# Designing a minibinder against a Bacillaceae group-specific protein

Target sequence: MFDPTAYENMKVVIEGSAYDLDLEGQIRVVDRKDIVDLATLSRQYELTFCLKHSSTIMAKLTLEANLNQLAAELLQNGDQKQVGAFVHISFTWDGSSKTYMNKIKEHWGPEHIYEERKMHSSINGVKEEIIISFSRLITEDMMDDLVEMIHFTVQTLQTL

Starting binder sequence: MTLEEFIYDFMETKLEDAIRNNPNISGEDIWKMIEDFMLELYNDKGFSAEEILDGLKKYLKERR

Modelled complex:
């Protein structure tokens, strides 16, 4: 019988933790996507939420696995260094705010890779996004760390 | 059939037909088909994990 992959187990943990926080009234989950890219044979799970009573800033947790992770998990003698998934945390808001950008960087610290994006839409106006990337695969033995990332993301929203 | 021919047949025919014939197909359903195909290559056709990964990467690169 085939056991669930690290990707699938991590997805369950993310969903469970987020929906527990939603049930407790701390956050509101506003979107969920489970995407397959057939051109690259890759998979991406996205969970978007905000504080229960403030939709000013949206947080998104993204889980990614590509063909290397799939082969390593699924096939015997796969490269065990490739087992796991990539995690990204992002924050998005309407308009422009160096305050939000700076506060997020201060809260998460200097050791992370930050990508700042600004979108100008002639119809939807200005949006800004900051993406926090972790430089290595998150593995099944790091599930407690994954849960801590979710809670820290909520804490980040609470400081903004 | 060669590994390349198996991969081409799956990607270009079987997967496309399944998507076309099932208007309610989900990303999870598609991913399961990909998993089952890779396991078929490994368990039933006797290709190694390295061969399967390299073959799929080659297919994807050539499609660009």
């Amino acid at each position: 019988m085939f056991d669930p992959t690290a990707y699938e187990n991590m997805k369950v943990v993310i969903e469970g933790s987020a929906y527990d926080l939603d049930l407790e009234g701390q956050i509101r989950v506003v979107d969920r996507k489970d995407i397959v890219d057939l051109a690259t044979l890759s998979r991406q799970y996205e969970l978007t939420f905000c504080l229960k009573h403030s939709s000013t800033i949206m947080a998104k947790l993204t889980l990614e696995a590509n063909l290397n992770q799939l082969a390593a998990e699924l096939l015997q003698n796969g490269d065990q260094k490739q087992v796991g998934a990539f995690v990204h945390i992002s924050f998005t808001w309407d308009g422009s705010s160096k305050t939000y950008m700076n506060k997020i960087k201060e809260h998460w610290g200097p050791e992370h890779i930050y990508e700042e994006r600004k979108m100008h839409s002639s119809i939807n106006g200005v949006k800004e996004e900051i993406i926090i990337s972790f430089s290595r695969l998150i593995t099944e033995d790091m599930m407690d760390d994954l849960v801590e990332m979710i809670h820290f993301t909520v804490q980040t929203l609470q400081t903004l | 059939m060669t590994l390349e021919e198996f991969i081409y047949d799956f990607m270009e025919t079987k997967l496309e037909d399944a998507i076309r014939n099932n208007p309610n197909i989900s990303g999870e359903d598609i991913w399961k088909m990909i998993e089952d195909f890779m396991l078929e290559l490994y368990n039933d056709k006797g290709f190694s994990a390295e061969e399967i990964l390299d073959g799929l990467k080659k297919y994807l690169k050539e499609r660009r």

The 64-residue binder has three helices. Its site on the target, a group-specific protein from Bacillaceae, includes the N-terminal residues, a strand-and-loop stretch from Val36 to Arg43, and a helix and loop from Leu67 to Gly78.

All structures are predicted, and each swap's effect comes from comparing computed interfaces rather than from measurement. Each trial alters the template, the best design so far. Target residues are marked as such; all others belong to the binder.

## Trial 1

Problem: What does Tyr42 to Leu, in helix 2, do?

Solution: Predicted affinity holds steady, and the template stays. Tyrosine packs against target Leu75 and Gln76, while leucine reaches only Leu75. The aromatic ring appears dispensable.

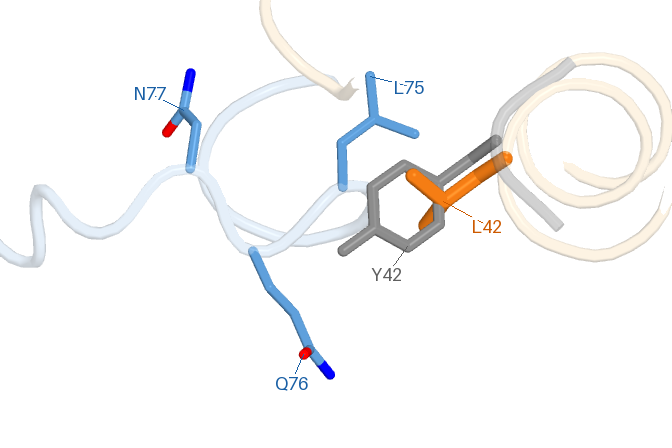
Tyr42 to Leu near target Leu75, Gln76 and Asn77, with the old side chain gray, the new one orange and target residues blue. Throughout, dashed lines are the polar contacts of just the one model drawn; the text counts only contacts that most of the models share.

## Trial 2

Problem: How does Trp31 to Met, in helix 2, fare?

Solution: It outperforms in silico and becomes the template. Tryptophan contacts target Val36, Leu41, Ser42, Arg43 and Leu70. Methionine keeps only Val36 and Arg43 of these, but binder Ile30 now meets target Leu38. A slimmer, flexible side chain may let the helix settle more comfortably.

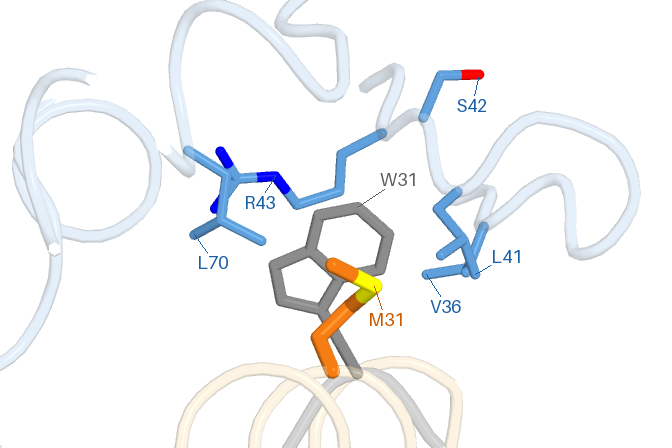
Trp31 to Met near target Val36, Leu41, Ser42, Arg43 and Leu70.

## Trial 3

Problem: What follows from Ile19 to Trp, in helix 1?

Solution: Predicted affinity decreases, so the swap is dropped. Both side chains merely graze target Leu38, so the added bulk buys no packing. Binder Glu28 also loses its unfavorable proximity to target Glu8, which leaves the decline unexplained by the contacts.

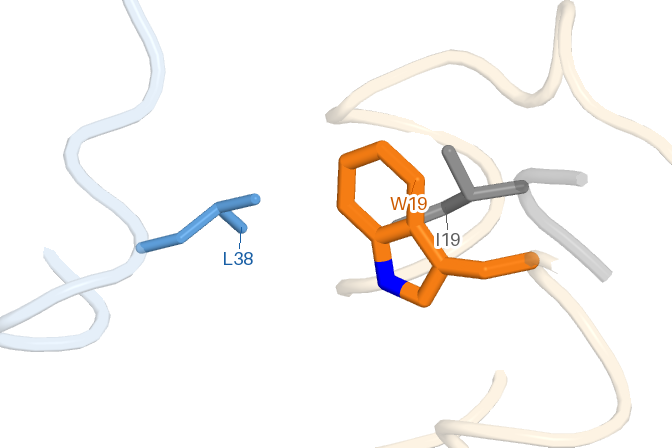
Ile19 to Trp near target Leu38.

## Trial 4

Problem: What is the effect of Asp29 to Gly, in helix 2?

Solution: The variant performs about like the template in silico and is not kept. Neither residue makes lasting contact with the target. Glycine can weaken a helix, but no cost is evident here.

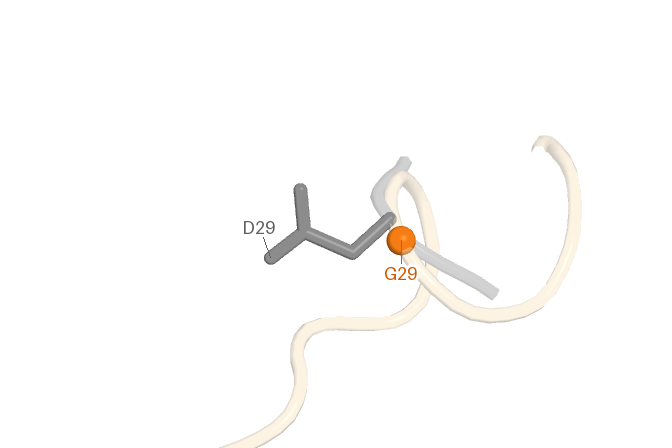
Asp29 to Gly, with no target residue close enough to draw.

## Trial 5

Problem: How about Glu51 to Gln, in helix 3?

Solution: Predicted affinity is essentially unchanged, and so the template remains. The swap removes a charge where neither side chain consistently touches the target, probably explaining the indifference.

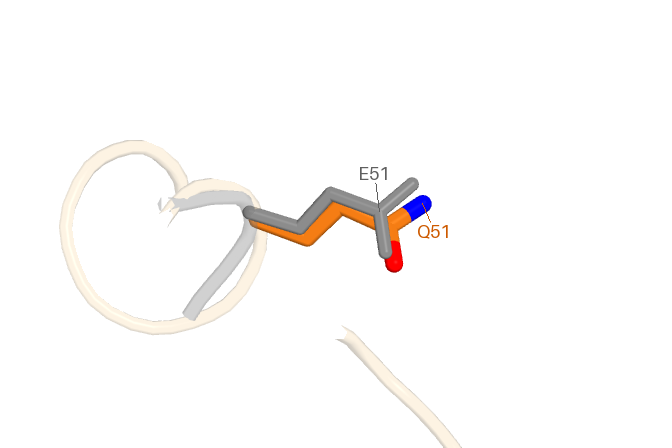
Glu51 to Gln, with no target residue in drawing range.

## Trial 6

Problem: What does Met38 to Ser, in helix 2, do?

Solution: The variant underperforms severely in silico and is discarded. Methionine lies against target Leu67, Leu70, Ala71, Leu74 and Leu75. With serine, the binder cannot be placed reliably. A small polar group presumably leaves this hydrophobic patch unfilled, removing an anchor.

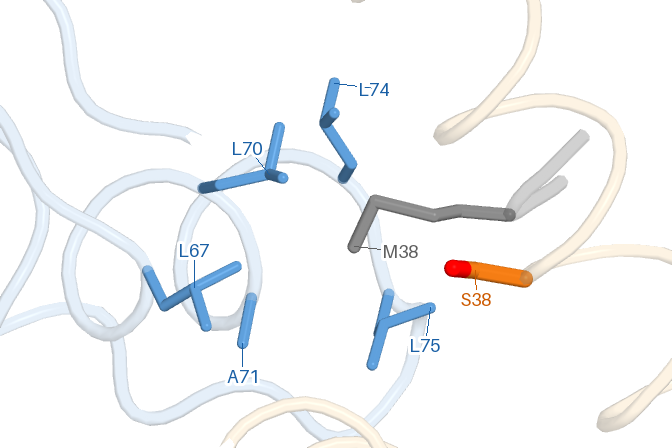
Met38 to Ser near target Leu67, Leu70, Ala71, Leu74 and Leu75.

## Trial 7

Problem: How does Leu39 to Tyr, in helix 2, fare?

Solution: Predicted affinity decreases sharply, and leucine stays. Leucine packs against target Phe2 and Leu74, whereas tyrosine meets target Met1 instead. Binder Met38 also loses target Leu74, and relief of the repulsion between binder Glu28 and target Glu8 does not compensate. The ring seems a poor fit beside Leu74 of the target.

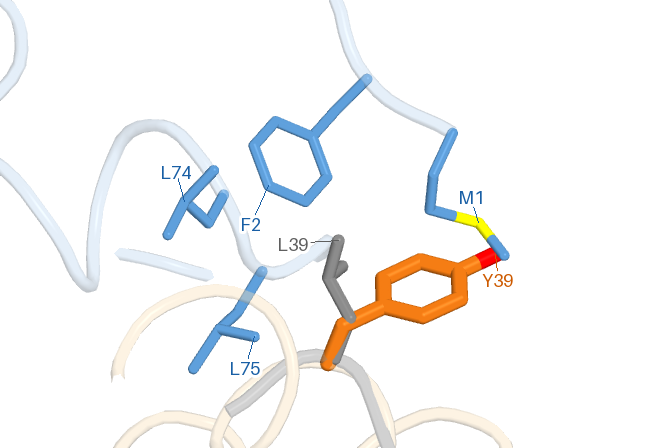
Leu39 to Tyr near target Met1, Phe2, Leu74 and Leu75.

## Trial 8

Problem: What about Leu39 to Gln at the same position?

Solution: This swap also underperforms by a wide margin in silico and is dropped. Glutamine hydrogen-bonds to the backbone of target Leu74, but leucine's packing on target Phe2 and Leu74 disappears, and binder Met38 again loses target Leu74. Both replacements suggest that this spot needs a compact, nonpolar side chain.

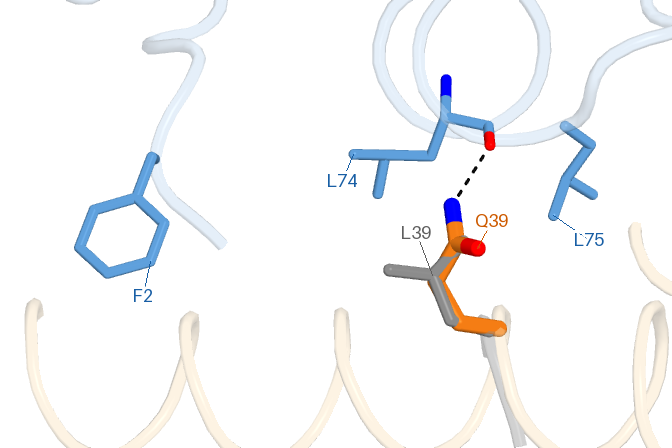
Leu39 to Gln near target Phe2, Leu74 and Leu75.

## Trial 9

Problem: What follows from Tyr42 to Glu, in helix 2?

Solution: Predicted affinity increases, and the template now carries Glu42 alongside Met31. Glutamate preserves tyrosine's packing on target Leu75 and Gln76 and adds a hydrogen bond to the latter's backbone. A carboxylate is a good acceptor for a loop's backbone amide, and this bond, which leucine cannot make, probably supplies the gain.

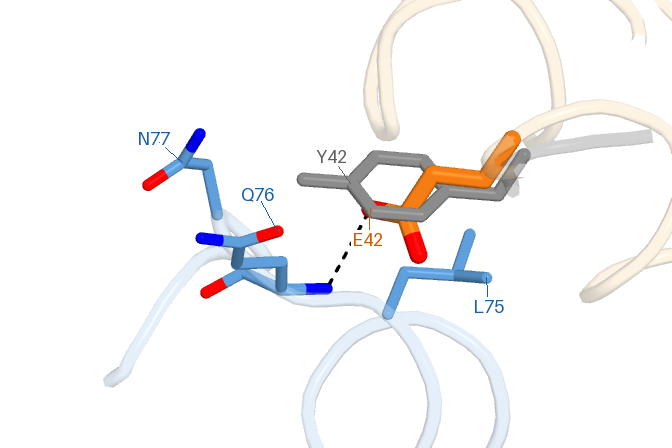
Tyr42 to Glu near target Leu75, Gln76 and Asn77.

## Trial 10

Problem: What is the effect of Ala49 to Leu, in helix 3?

Solution: Leucine underperforms in silico, so alanine stays. Both pack against target Leu75, but elsewhere binder Leu60 gains target Ala39 while binder Ile30 loses target Leu38. The larger side chain may be nudging the binder out of position.

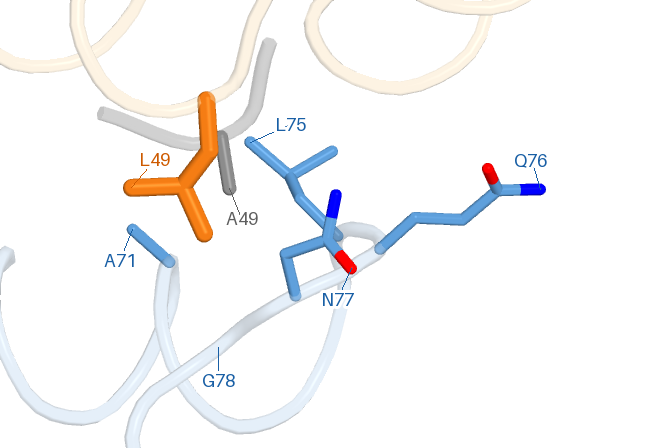
Ala49 to Leu near target Ala71, Leu75, Gln76, Asn77 and Gly78.

## Trial 11

Problem: How about Lys32 to Phe, in helix 2?

Solution: Predicted affinity hardly moves, and the swap is not adopted. Lysine just brushes target Phe2, while phenylalanine rests against target Met1. Chain ends are often mobile, so packing there may be worth little.

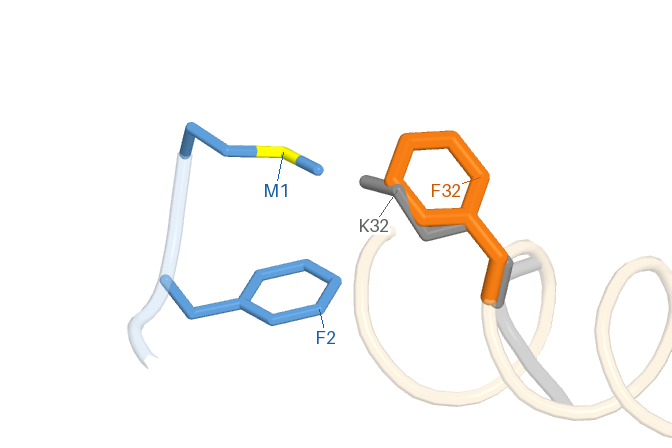
Lys32 to Phe near target Met1 and Phe2.

## Trial 12

Problem: What does Glu42 to Asp, in helix 2, do?

Solution: The two are about level in silico, and glutamate stays. Aspartate retains both the packing on target Leu75 and Gln76 and the backbone hydrogen bond to target Gln76. The carboxylate seems to matter more than the length of its linker.

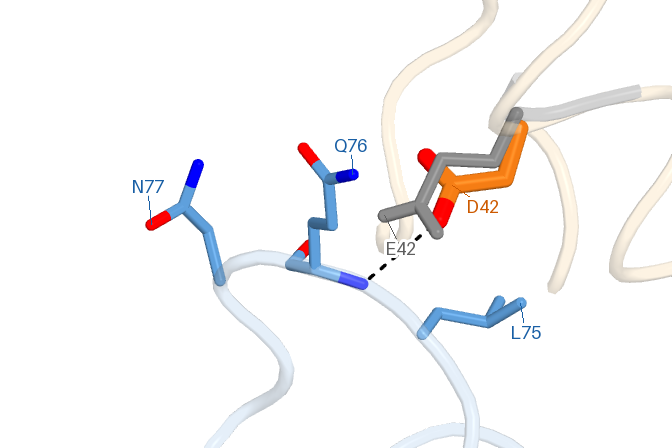
Glu42 to Asp near target Leu75, Gln76 and Asn77.

## Trial 13

Problem: How does Leu60 to Asn, in helix 3, fare?

Solution: Predicted affinity decreases, and the swap is rejected. Leucine spans target Thr40 and Leu41, but asparagine touches only the threonine. Binder Met38 also loses target Leu67. A polar amide is probably a poor substitute for leucine against this hydrophobic part of the loop.

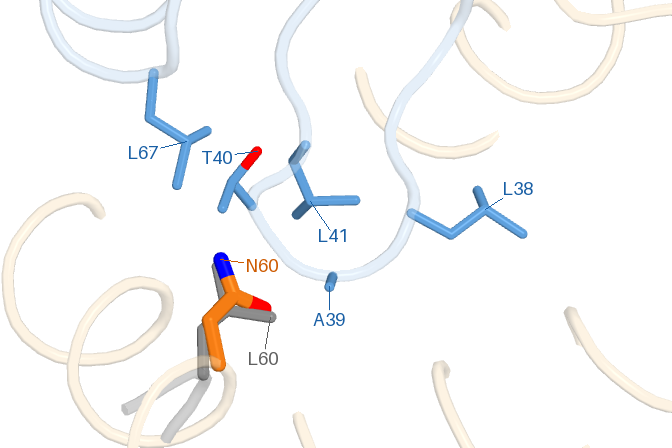
Leu60 to Asn near target Leu38, Ala39, Thr40, Leu41 and Leu67.

## Trial 14

Problem: What about Leu60 to Phe at the same position?

Solution: Phenylalanine underperforms in silico, so leucine remains. The ring keeps target Leu41 but trades target Thr40 for Ala39, and binder Met38 again loses target Leu67. Shape apparently matters here as well as hydrophobicity.

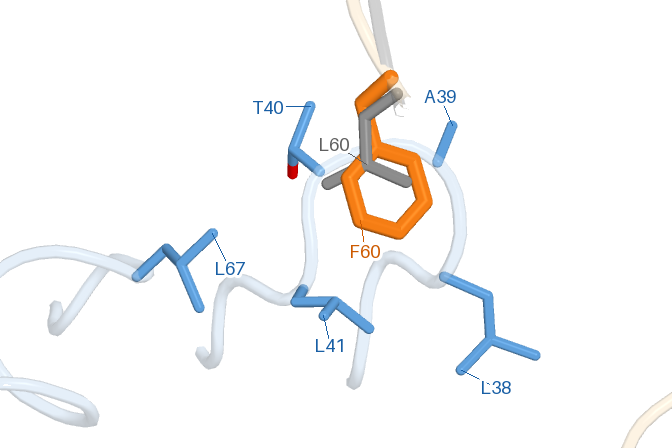
Leu60 to Phe near target Leu38, Ala39, Thr40, Leu41 and Leu67.

## Trial 15

Problem: What follows from Glu35 to Asp, in helix 2?

Solution: Predicted affinity decreases, leaving the template as it is. Glutamate packs against target Phe2, Leu70 and Leu74, while aspartate reaches only Leu74. Since the charge is unchanged, glutamate's extra methylene probably earns its place through packing.

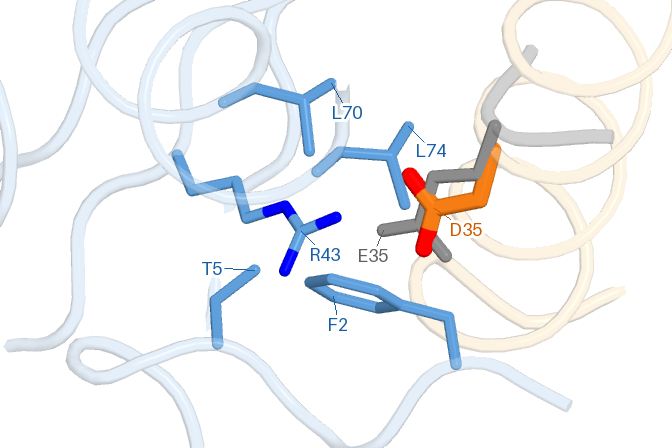
Glu35 to Asp near target Phe2, Thr5, Arg43, Leu70 and Leu74.

## Trial 16

Problem: What is the effect of Lys57 to Arg, in helix 3?

Solution: Arginine underperforms in silico and is not kept. Both residues are positively charged and hydrogen-bond to target Asn68, so the contacts do not account for the difference.

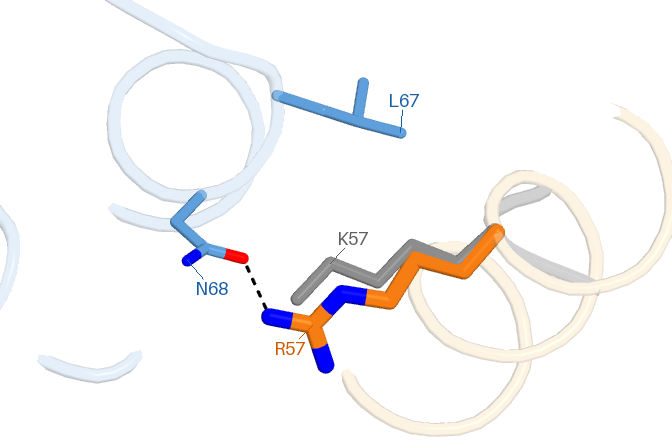
Lys57 to Arg near target Leu67 and Asn68.

## Trial 17

Problem: What does Glu28 to Arg, in helix 2, do?

Solution: The variant outperforms in silico and becomes the template. Glutamate sits near the like-charged target Glu8, whereas arginine packs against that residue and forms a salt bridge with it. Turning repulsion into attraction probably outweighs the accompanying loss of contact between binder Met38 and target Leu67.

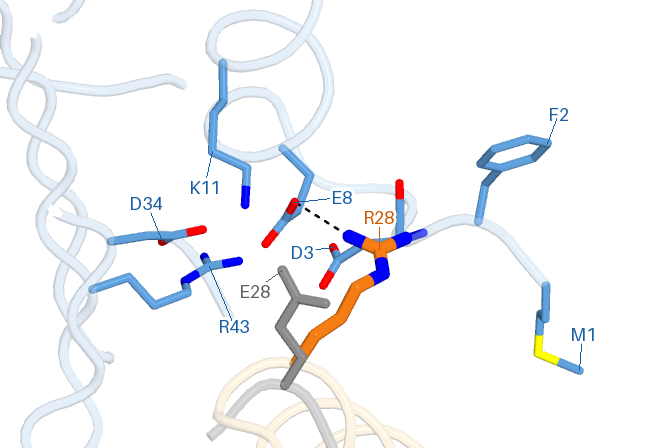
Glu28 to Arg near target residues including Asp3, Glu8, Lys11 and Asp34.

## Trial 18

Problem: How about Glu16 to Met, in helix 1?

Solution: Predicted affinity stays about the same, and glutamate is retained. Neither residue engages the target consistently, so the new hydrophobic side chain seems to have no partner there.

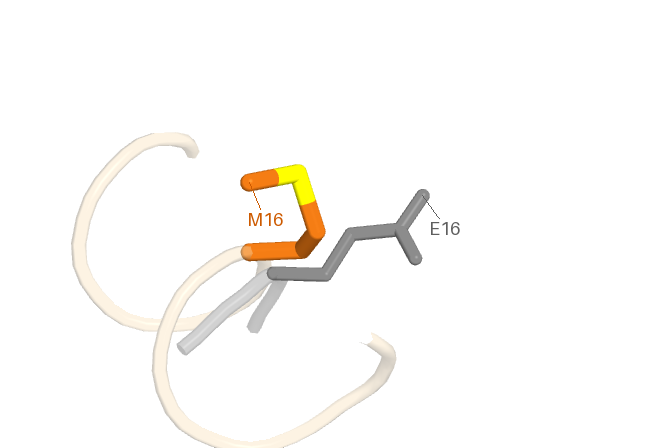
Glu16 to Met, with no target residue near enough to draw.

## Trial 19

Problem: How does Leu60 to Gln, in helix 3, fare?

Solution: Predicted affinity decreases, and leucine stays. Glutamine keeps the packing on target Thr40 and hydrogen-bonds to its backbone, while binder Met31 gains target Leu70. However, leucine's contact with target Leu41 is lost. All the replacements tried suggest that this position benefits from covering target Thr40 and Leu41 together.

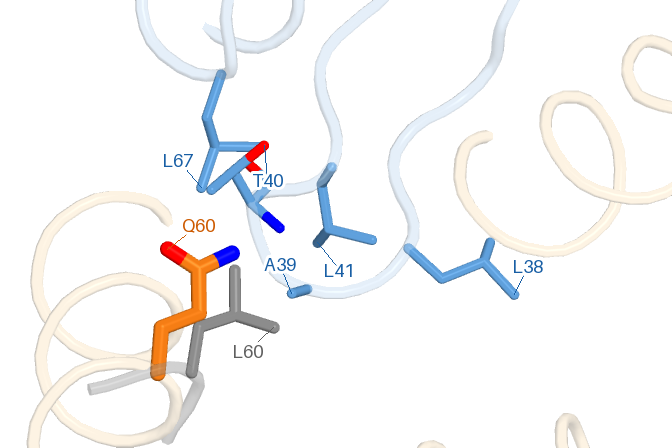
Leu60 to Gln near target Leu38, Ala39, Thr40, Leu41 and Leu67.

## The best design

The best design combines Trp31 to Met, Tyr42 to Glu and Glu28 to Arg. It far outperforms the starting binder in silico, and its interface is predicted with confidence.

Final binder sequence: MTLEEFIYDFMETKLEDAIRNNPNISGRDIMKMIEDFMLELENDKGFSAEEILDGLKKYLKERR

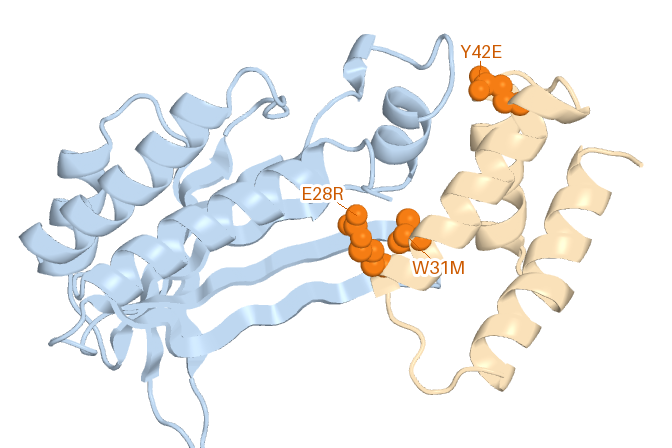
The final complex, with the target pale blue, the binder pale orange and side chains that differ from the start as orange spheres.

## What this target wants

The predictions favor a hydrophobic center on binder helices 2 and 3. Met38 and Leu39 matter most among the positions tested, covering the target's leucine-rich helix around Leu74. Glu35 adds reach across this patch, small Ala49 fits against target Leu75, and Leu60 spans target Thr40 and Leu41. Flexible Met31 suits target Val36 and Arg43 better than tryptophan does. Ile30, Ile34, Ile52, Leu53 and Leu56 also pack against the target, though none is tested by a swap.

Around that center, the predictions favor matched polar groups: arginine at binder position 28 for target Glu8, either acidic residue at 42 for the backbone of target Gln76, and lysine at 57 for target Asn68.

They disfavor polar replacements at binder positions 38, 39 and 60, even where a hydrogen bond forms, along with extra bulk at 19, 39, 49 and 60 and a shorter side chain at 35. The swaps tried at 16, 29, 32 and 51, away from the interface or on its fringe, offer no predicted gain.